Student: The target is an S26 family signal peptidase from Streptomyces: MVENRRRRFAFEVLEVTGPSMVPTLLHGDRLVVRYGASVRRGAVVVLRHPFQQDLLVVKRAVERRPGGSWWVLGDNPYNETGDSTVYGAVPDELVLATAVLRFRPAAPDQRSLRARLSWAVSALRPLWADPSASRRLRAR

The starting binder is a nanobody, numbered sequentially: EVKLVESGGGLVQPGGSLRLSCAASGSTFSKMAAGWYRQTPGKQRDLVADIGSGGIPDYGDSVKGRFTISRDNTKNTVYLQMNSLKPEDTAVYYCYGADSRGNRYWGQGTQVTVSS

Co-folded model of the target and the binder:
């Protein structure tokens, strides 16, 4: 009989909503996350919102803070809410998972061969820890 | 941009109190995290406290229970109430701001000296 040992390595697929991780993640992307993994600087993480702990958000962990917390930012430079500039560094207890892969579902109106080929090339992307991503995306 | 000006530093006896203030110019300060770092000669700056625009504070371990950070966004000001001061708290205290673009802004610093 298979037991619950898989919970230590559990993966889950989540749907991305909202613009805070544009262009890295778009609304409607599916996000494969791994619970219980250590968080590296620059990783994309899923966390409980410190003000509304029934709300899950996805951000980039940009700076490790003393005392076991992470400073998190969205990748979208025009999204001014929902990151550590609002709620401060996020304790490790609230950082639940790292995102390892995103899948972008086909749009319902993909009709041309070019659109289908473009989708197939871009549909599945690994999500690397990227310590400079937030800075690079904001340099514009 | 944002300019930060600290005030309230000085000389105080152990066990005493000081209140630091940091006044910010610029309409974007109310959307920033703000806080305080401190530095002793020859060492890196250490986080003392910070507070997000949502008002939840965070503290360095050595100051928890003794220091209180607060902000008044109508005055573009961040305060650090420092109680039960110890000689180890002697440092230059720097106000900082952090925005969602990843930029950090620093004041020029104010000296706090705790000495009998």
């Amino acid at each position: 009989m298979v037991e619950n040992r898989r919970r230590r390595f559990a993966f889950e697929v989540l749907e991305v909503t909202g613009p805070s991780m544009v262009p890295t993640l778009l609304h409607g992307d599916r996000l494969v996350v791994r619970y219980g993994a250590s968080v590296r600087r620059g990783a994309v993480v899923v966390l409980r919102h410190p003000f509304q702990q029934d709300l899950l958000v996805v951000k980039r962990a940009v700076e490790r803070r003393p005392g076991g917390s992470w400073w998190v930012l969205g990748d979208n430079p025009y999204n001014e809410t929902g990151d550590s500039t609002v709620y401060g560094a996020v304790p490790d207890e609230l950082v639940l998972a790292t995102a390892v892969l995103r899948f972008r579902p086909a749009a319902p109106d993909q009709r041309s061969l070019r659109a289908r080929l473009s989708w197939a090339v871009s549909a599945l992307r690994p999500l690397w820890a990227d310590p400079s991503a937030s800075r690079r995306l904001r340099a514009r | 941009e944002v300019k930060l000006v600290e005030s309230g530093g000085g000389l105080v006896q152990p066990g005493g109190s000081l209140r630091l203030s940091c006044a910010a110019s610029g309409s974007t300060f109310s959307k920033m995290a703000a806080g305080w770092y401190r530095q002793t000669p020859g060492k890196q700056r250490d986080l003392v406290a910070d507070i997000g625009s949502g008002g939840i504070p965070d503290y360095g371990d050595s100051v928890k229970g003794r220091f209180t950070i607060s902000r008044d966004n109508t005055k573009n000001t961040v305060y650090l109430q420092m109680n039960s001061l110890k000689p180890e708290d002697t440092a230059v205290y720097y106000c900082y701001g952090a925005d969602s673009r990843g930029n950090r802004y620093w004041g020029q610093g104010t000296q706090v000296t705790v000495s009998s």

Tutor: All structures and binding outcomes here come from computation rather than experiment.

Student: In CDR2, binder Ser53 hydrogen-bonds to the backbone of target Thr85 and Val86. How would you rate Ser53→Gly?

Tutor: Very harmful, most likely. No reliable pose emerges, perhaps because glycine makes the loop too flexible to hold those bonds.

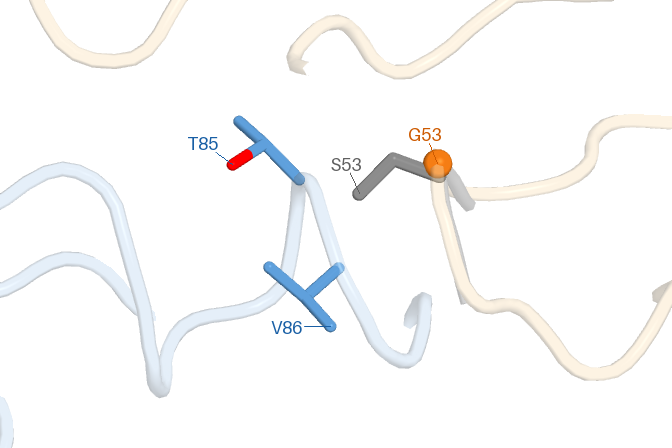
Ser53→Gly on the earlier pose near Thr85 and Val86, with old side chains gray, new ones orange and target residues blue. In every panel, a dashed line is a polar contact in that particular model; the discussion ignores those that don't recur across predictions.

Student: Binder Gly52 only grazes target Thr85 and Val86. Would you expect Gly52→Ser to destabilise the complex?

Tutor: No, it is likely stabilised, and this becomes the running best. Serine rests against target Val86 and hydrogen-bonds to its backbone, probably making use of a small gap.

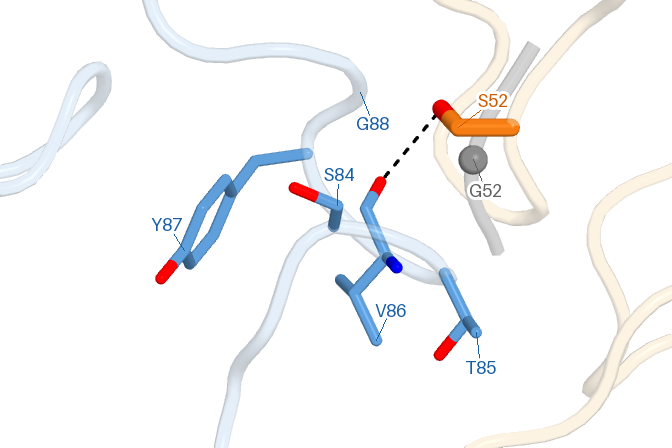
Gly52→Ser beside target Thr85, Val86 and Tyr87.

Student: Binder Ser52 now holds target Val86, and binder Asp58 forms a salt bridge with target Arg65. How would Ser52→Gln + Asp58→Ser fare against the running best?

Tutor: Likely far worse, with no dependable pose. Glutamine may be too long, or the lost charge pairing may matter; the two cannot be separated.

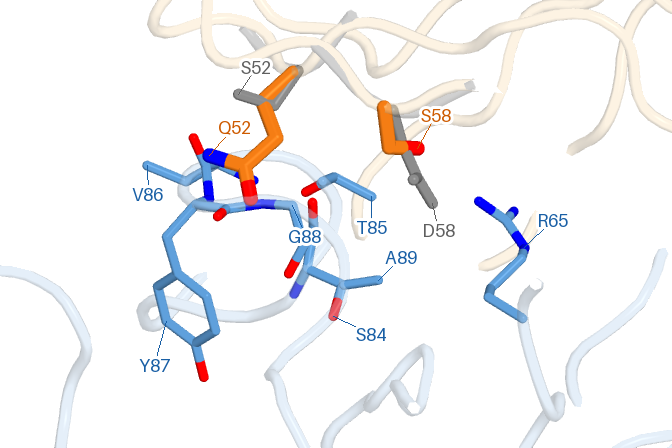
Ser52→Gln + Asp58→Ser on the earlier pose, near target Arg65 and Val86.

Student: In CDR1, binder Lys31 brushes target Glu80 and Thr85. What is the expected outcome of Lys31→Asn?

Tutor: Probably unchanged binding, so Lys31 stays. Asparagine also just skims target Thr85, suggesting a peripheral position.

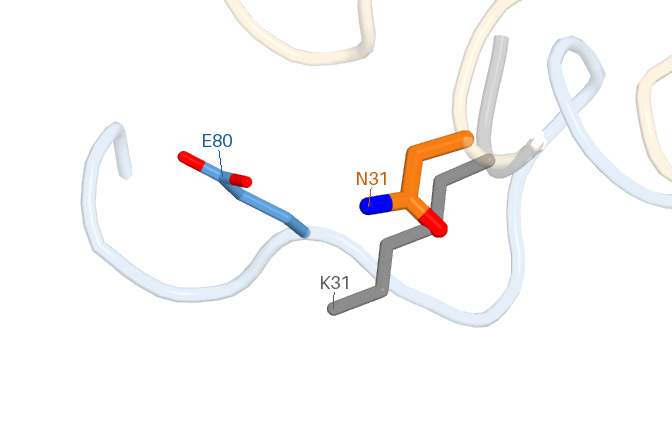
Lys31→Asn near target Glu80.

Student: Binder Gly54 makes a backbone hydrogen bond with target Val86. Would Gly54→Leu be worth keeping?

Tutor: Yes, predicted binding improves, making this the running best. Leucine lies against target Val86, plausibly burying hydrophobic surface that glycine cannot cover.

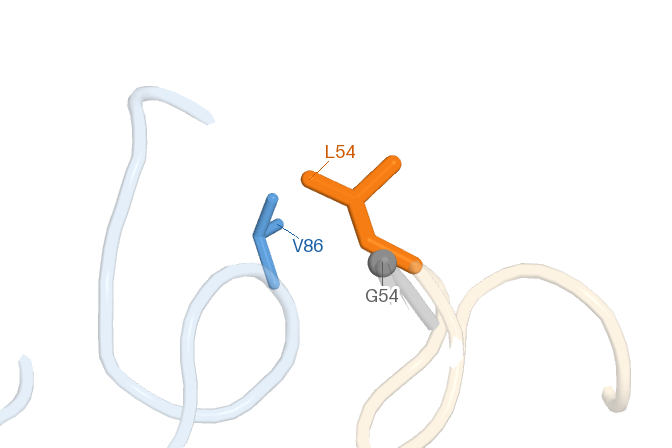
Gly54→Leu beside target Val86.

Student: Binder Ser53 hydrogen-bonds to the backbone of target Thr85. How do you rate Ser53→Glu?

Tutor: Harmful, most likely. Glutamate keeps the backbone-to-backbone bond and touches target Val86, but binder Ser100 loses its bonds to target Asp83 and Thr85. A long, charged side chain may sit poorly beside valine.

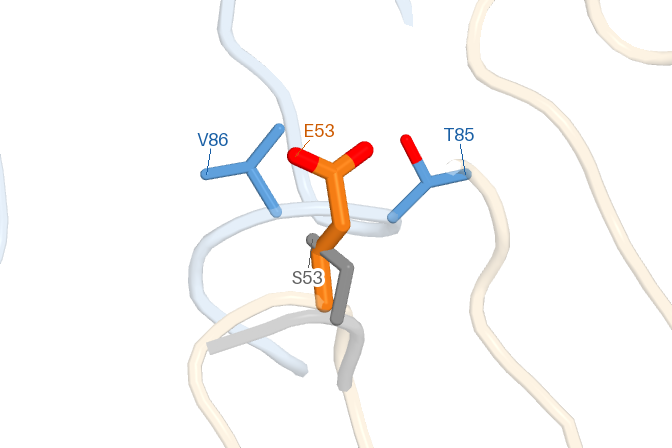
Ser53→Glu beside target Thr85 and Val86.

Student: Binder Ser52 still touches and hydrogen-bonds to target Val86. With Leu54 present, would Ser52→Gly destabilise the complex?

Tutor: Yes, it is likely greatly destabilised. Glycine hardly reaches the target, and binder Ser53 also loses a bond to target Thr85. The serine seems to anchor the loop.

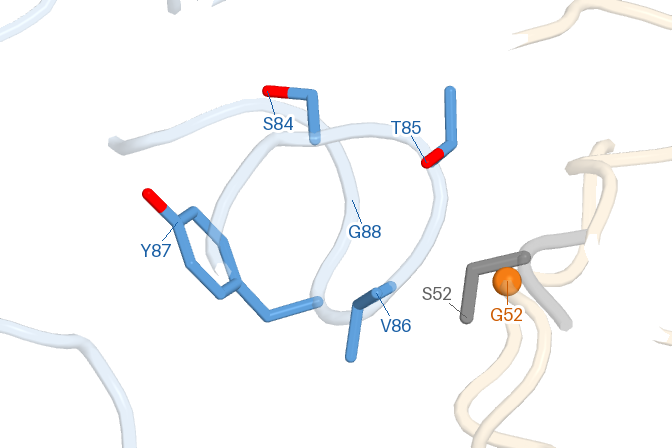
Ser52→Gly beside target Thr85, Val86 and Tyr87.

Student: Binder Thr28 has no lasting target contact, while Met32 and CDR3's Ala98 graze target Thr85. How would Thr28→Ile + Met32→Phe + Ala98→Tyr fare?

Tutor: Likely better than the running best, which it replaces. Both rings press on target Thr85, and the tyrosine hydrogen-bonds to target Trp71, while Ile28 stays clear. The rings may fill spare room, though this variant cannot apportion credit.

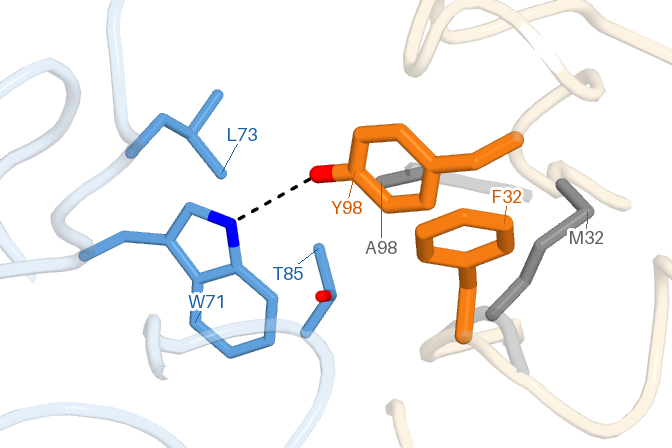
Ala98→Tyr and Met32→Phe near target Trp71, Leu73 and Thr85, with the old binder laid onto the new pose.

Student: Binder Tyr98 engages target Trp71 and Thr85, binder Ser100 skims target Pro77, and binder Arg101 leans on target Tyr78. What do you expect from Tyr98→Leu + Ser100→Leu + Arg101→Phe?

Tutor: Probably much diminished binding, without a credible pose. Removing three polar side chains may leave CDR3 short of hydrogen bonds, but none can be singled out.

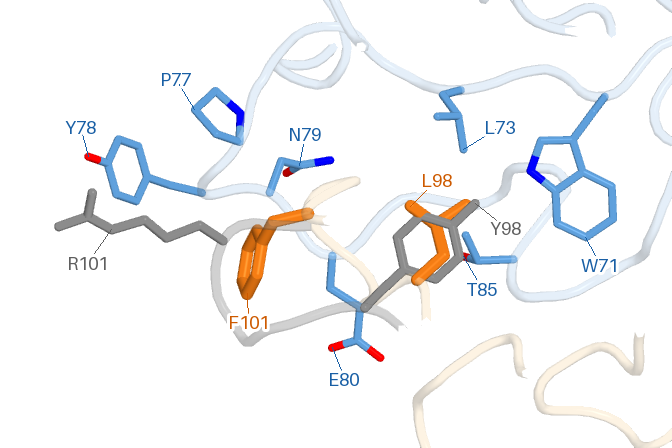
Arg101→Phe and Tyr98→Leu on the earlier pose, near target Trp71, Tyr78 and Thr85.

Student: Binder Ala33 sits against target Trp71 and Thr85, binder Asp50 pairs with target Arg65, and binder Ile56 touches target Phe51 and Tyr87. Is Ala33→Phe + Asp50→Tyr + Ile56→Phe worth adopting?

Tutor: No, predicted binding declines sharply, and no pose is convincing. Three added rings may overcrowd the interface, and a salt bridge is sacrificed too.

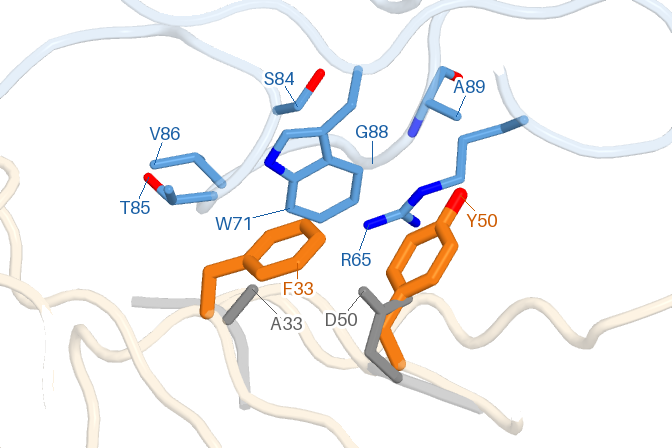
Asp50→Tyr and Ala33→Phe on the earlier pose, near target Arg65, Trp71 and Thr85.

Student: Binder Ser53 now bonds to target Thr85 only through its backbone, and binder Ile56 still meets target Phe51 and Tyr87. Your rating of Ser53→Ala + Ile56→Val?

Tutor: Beneficial, most likely, and both carry forward. Alanine keeps the backbone bond, valine keeps target Phe51, and binder Leu54 gains target Tyr87. The smaller pair may let the leucine settle in.

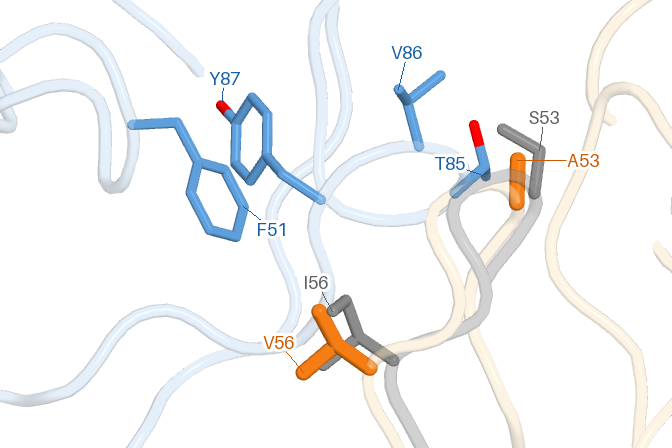
Ile56→Val + Ser53→Ala near target Phe51, Thr85, Val86 and Tyr87.

Student: Binder Leu54 nestles among target Phe51, Val86 and Tyr87, with a backbone bond to Val86. Would Leu54→His destabilise the complex?

Tutor: Yes, it is likely severely destabilised. Histidine retains only the contact with target Phe51. A flat, polar ring apparently suits this hydrophobic patch poorly.

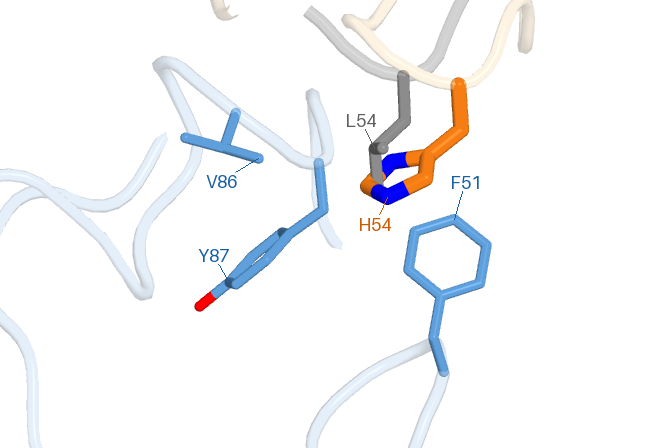
Leu54→His beside target Phe51, Val86 and Tyr87.

Student: Binder Lys31 grazes target Thr85 and Val86; binder Tyr98 touches Thr85 and hydrogen-bonds to target Trp71. How would Lys31→Leu + Tyr98→Phe compare with the running best?

Tutor: Likely worse. Leucine makes no stable contact, and phenylalanine touches target Trp71 and Thr85 without the hydrogen bond. Binder Tyr37 and Arg101 lose bonds too. The missing hydroxyl is a plausible cause, though not isolated.

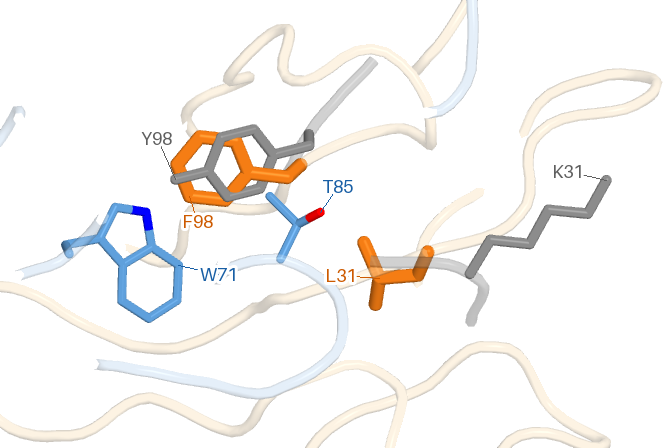
Tyr98→Phe + Lys31→Leu near target Trp71 and Thr85.

Student: What is expected of Tyr98→Ala alone, at that same contact with target Trp71 and Thr85?

Tutor: Probably greatly diminished binding. Alanine scarcely reaches target Thr85, and binder Tyr37 and Arg101 again lose hydrogen bonds. This isolates the tyrosine, which seems to fill space and steady other contacts.

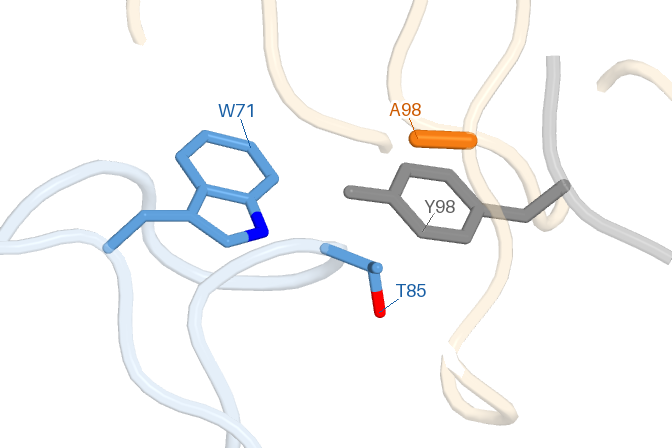
Tyr98→Ala near target Trp71 and Thr85.

Student: Binder Tyr59 lightly brushes target Pro66. Would Tyr59→Phe be worth keeping?

Tutor: Not especially; predicted binding barely changes, so Tyr59 stays. Phenylalanine makes the same faint contact, suggesting this hydroxyl contributes little.

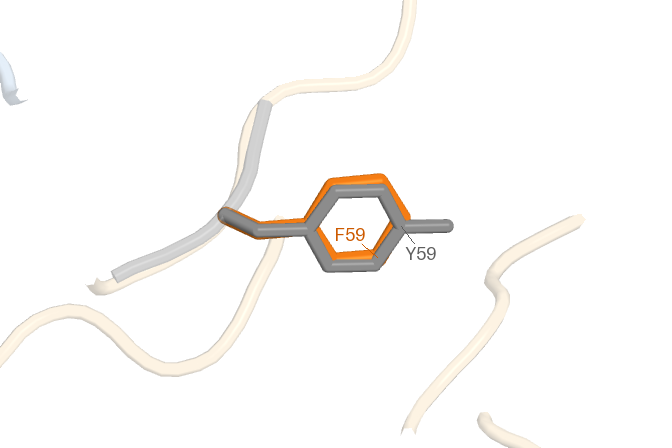
Tyr59→Phe, with no target residue close enough to draw.

Student: Binder Ser52 bonds to the backbone of target Val86 and now touches target Tyr87. How would you rate Ser52→Thr?

Tutor: Very harmful, most likely. Threonine keeps the bond and presses on target Thr85 and Val86, but binder Leu54 loses its backbone bond and its contact with target Tyr87. The extra methyl may wedge the loop away.

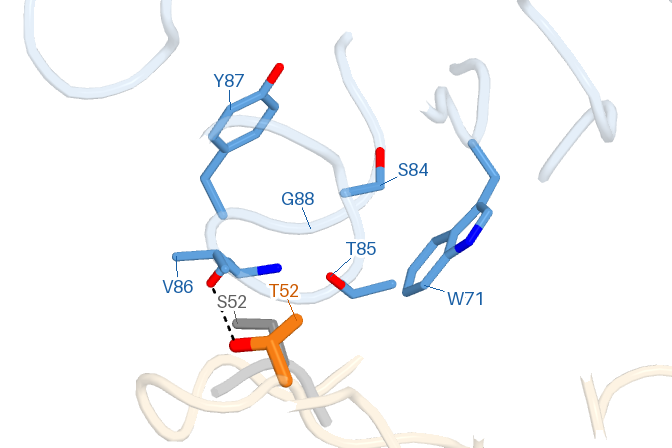
Ser52→Thr beside target Thr85, Val86 and Tyr87.

Student: Binder Leu54 covers target Phe51, Val86 and Tyr87. Would you expect Leu54→Gly to destabilise the complex?

Tutor: Yes, it is likely destabilised. The backbone bond to target Val86 survives but the side-chain packing disappears, which supports a hydrophobic role for leucine.

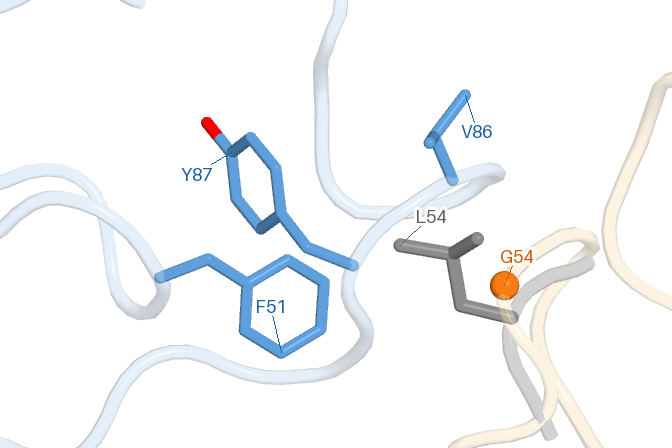
Leu54→Gly beside target Phe51, Val86 and Tyr87.

Student: Binder Ala53 has its backbone bond to target Thr85. Binder Arg101 touches target Pro77 and hydrogen-bonds to target Tyr78, Leu137 and Arg138. How would Ala53→Asn + Arg101→Tyr fare?

Tutor: Likely far worse than the running best. Asparagine keeps the backbone bond and touches target Val86, while tyrosine merely rests on target Tyr78. Losing arginine's hydrogen bonds may explain it, though asparagine could contribute.

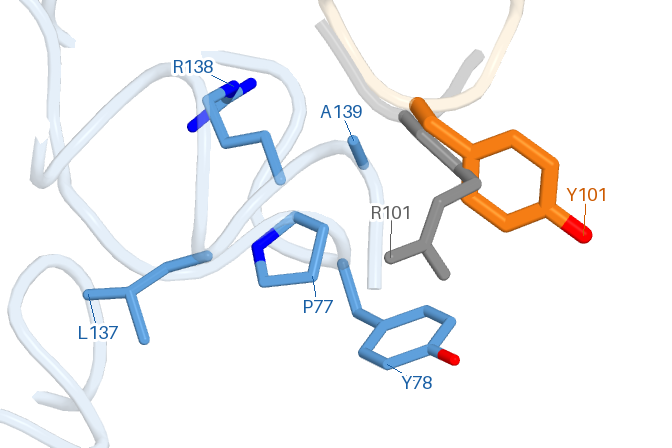
Arg101→Tyr near target Pro77, Tyr78, Leu137 and Arg138.

Student: Which design is best overall?

Tutor: The one carrying Thr28→Ile + Met32→Phe + Gly52→Ser + Ser53→Ala + Gly54→Leu + Ile56→Val + Ala98→Tyr, predicted to bind far better than the start: EVKLVESGGGLVQPGGSLRLSCAASGSIFSKFAAGWYRQTPGKQRDLVADISALGVPDYGDSVKGRFTISRDNTKNTVYLQMNSLKPEDTAVYYCYGYDSRGNRYWGQGTQVTVSS

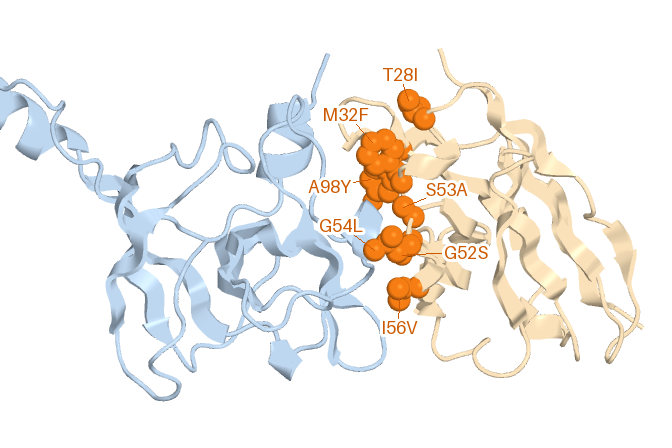
The final complex, with the target pale blue, the binder pale orange and changed side chains as orange spheres.

Student: What does this target want from a binder?

Tutor: The predictions favor a close fit along target Thr85, Val86 and Tyr87, with backbone hydrogen bonds from binder positions 33, 53 and 54. Binder 52 prefers serine, small and able to hydrogen-bond; 53 suits alanine or serine; and 54 prefers hydrophobic leucine, which shares target Phe51 with binder Val56. Binder 98 favors tyrosine, bonding to target Trp71 and joining binder Phe32 against Thr85.

The favored design also pairs binder Asp50 and Asp58 with target Arg65, pairs binder Arg104 with target Glu63, and keeps binder Arg101 bonded around target Tyr78 and Arg138, although none of these binder residues is varied alone.

The predictions argue against glycine at binder 52 to 54, threonine at 52, glutamate at 53, histidine at 54, alanine at 98, and swapping several small or polar interface residues for bulky ones at once.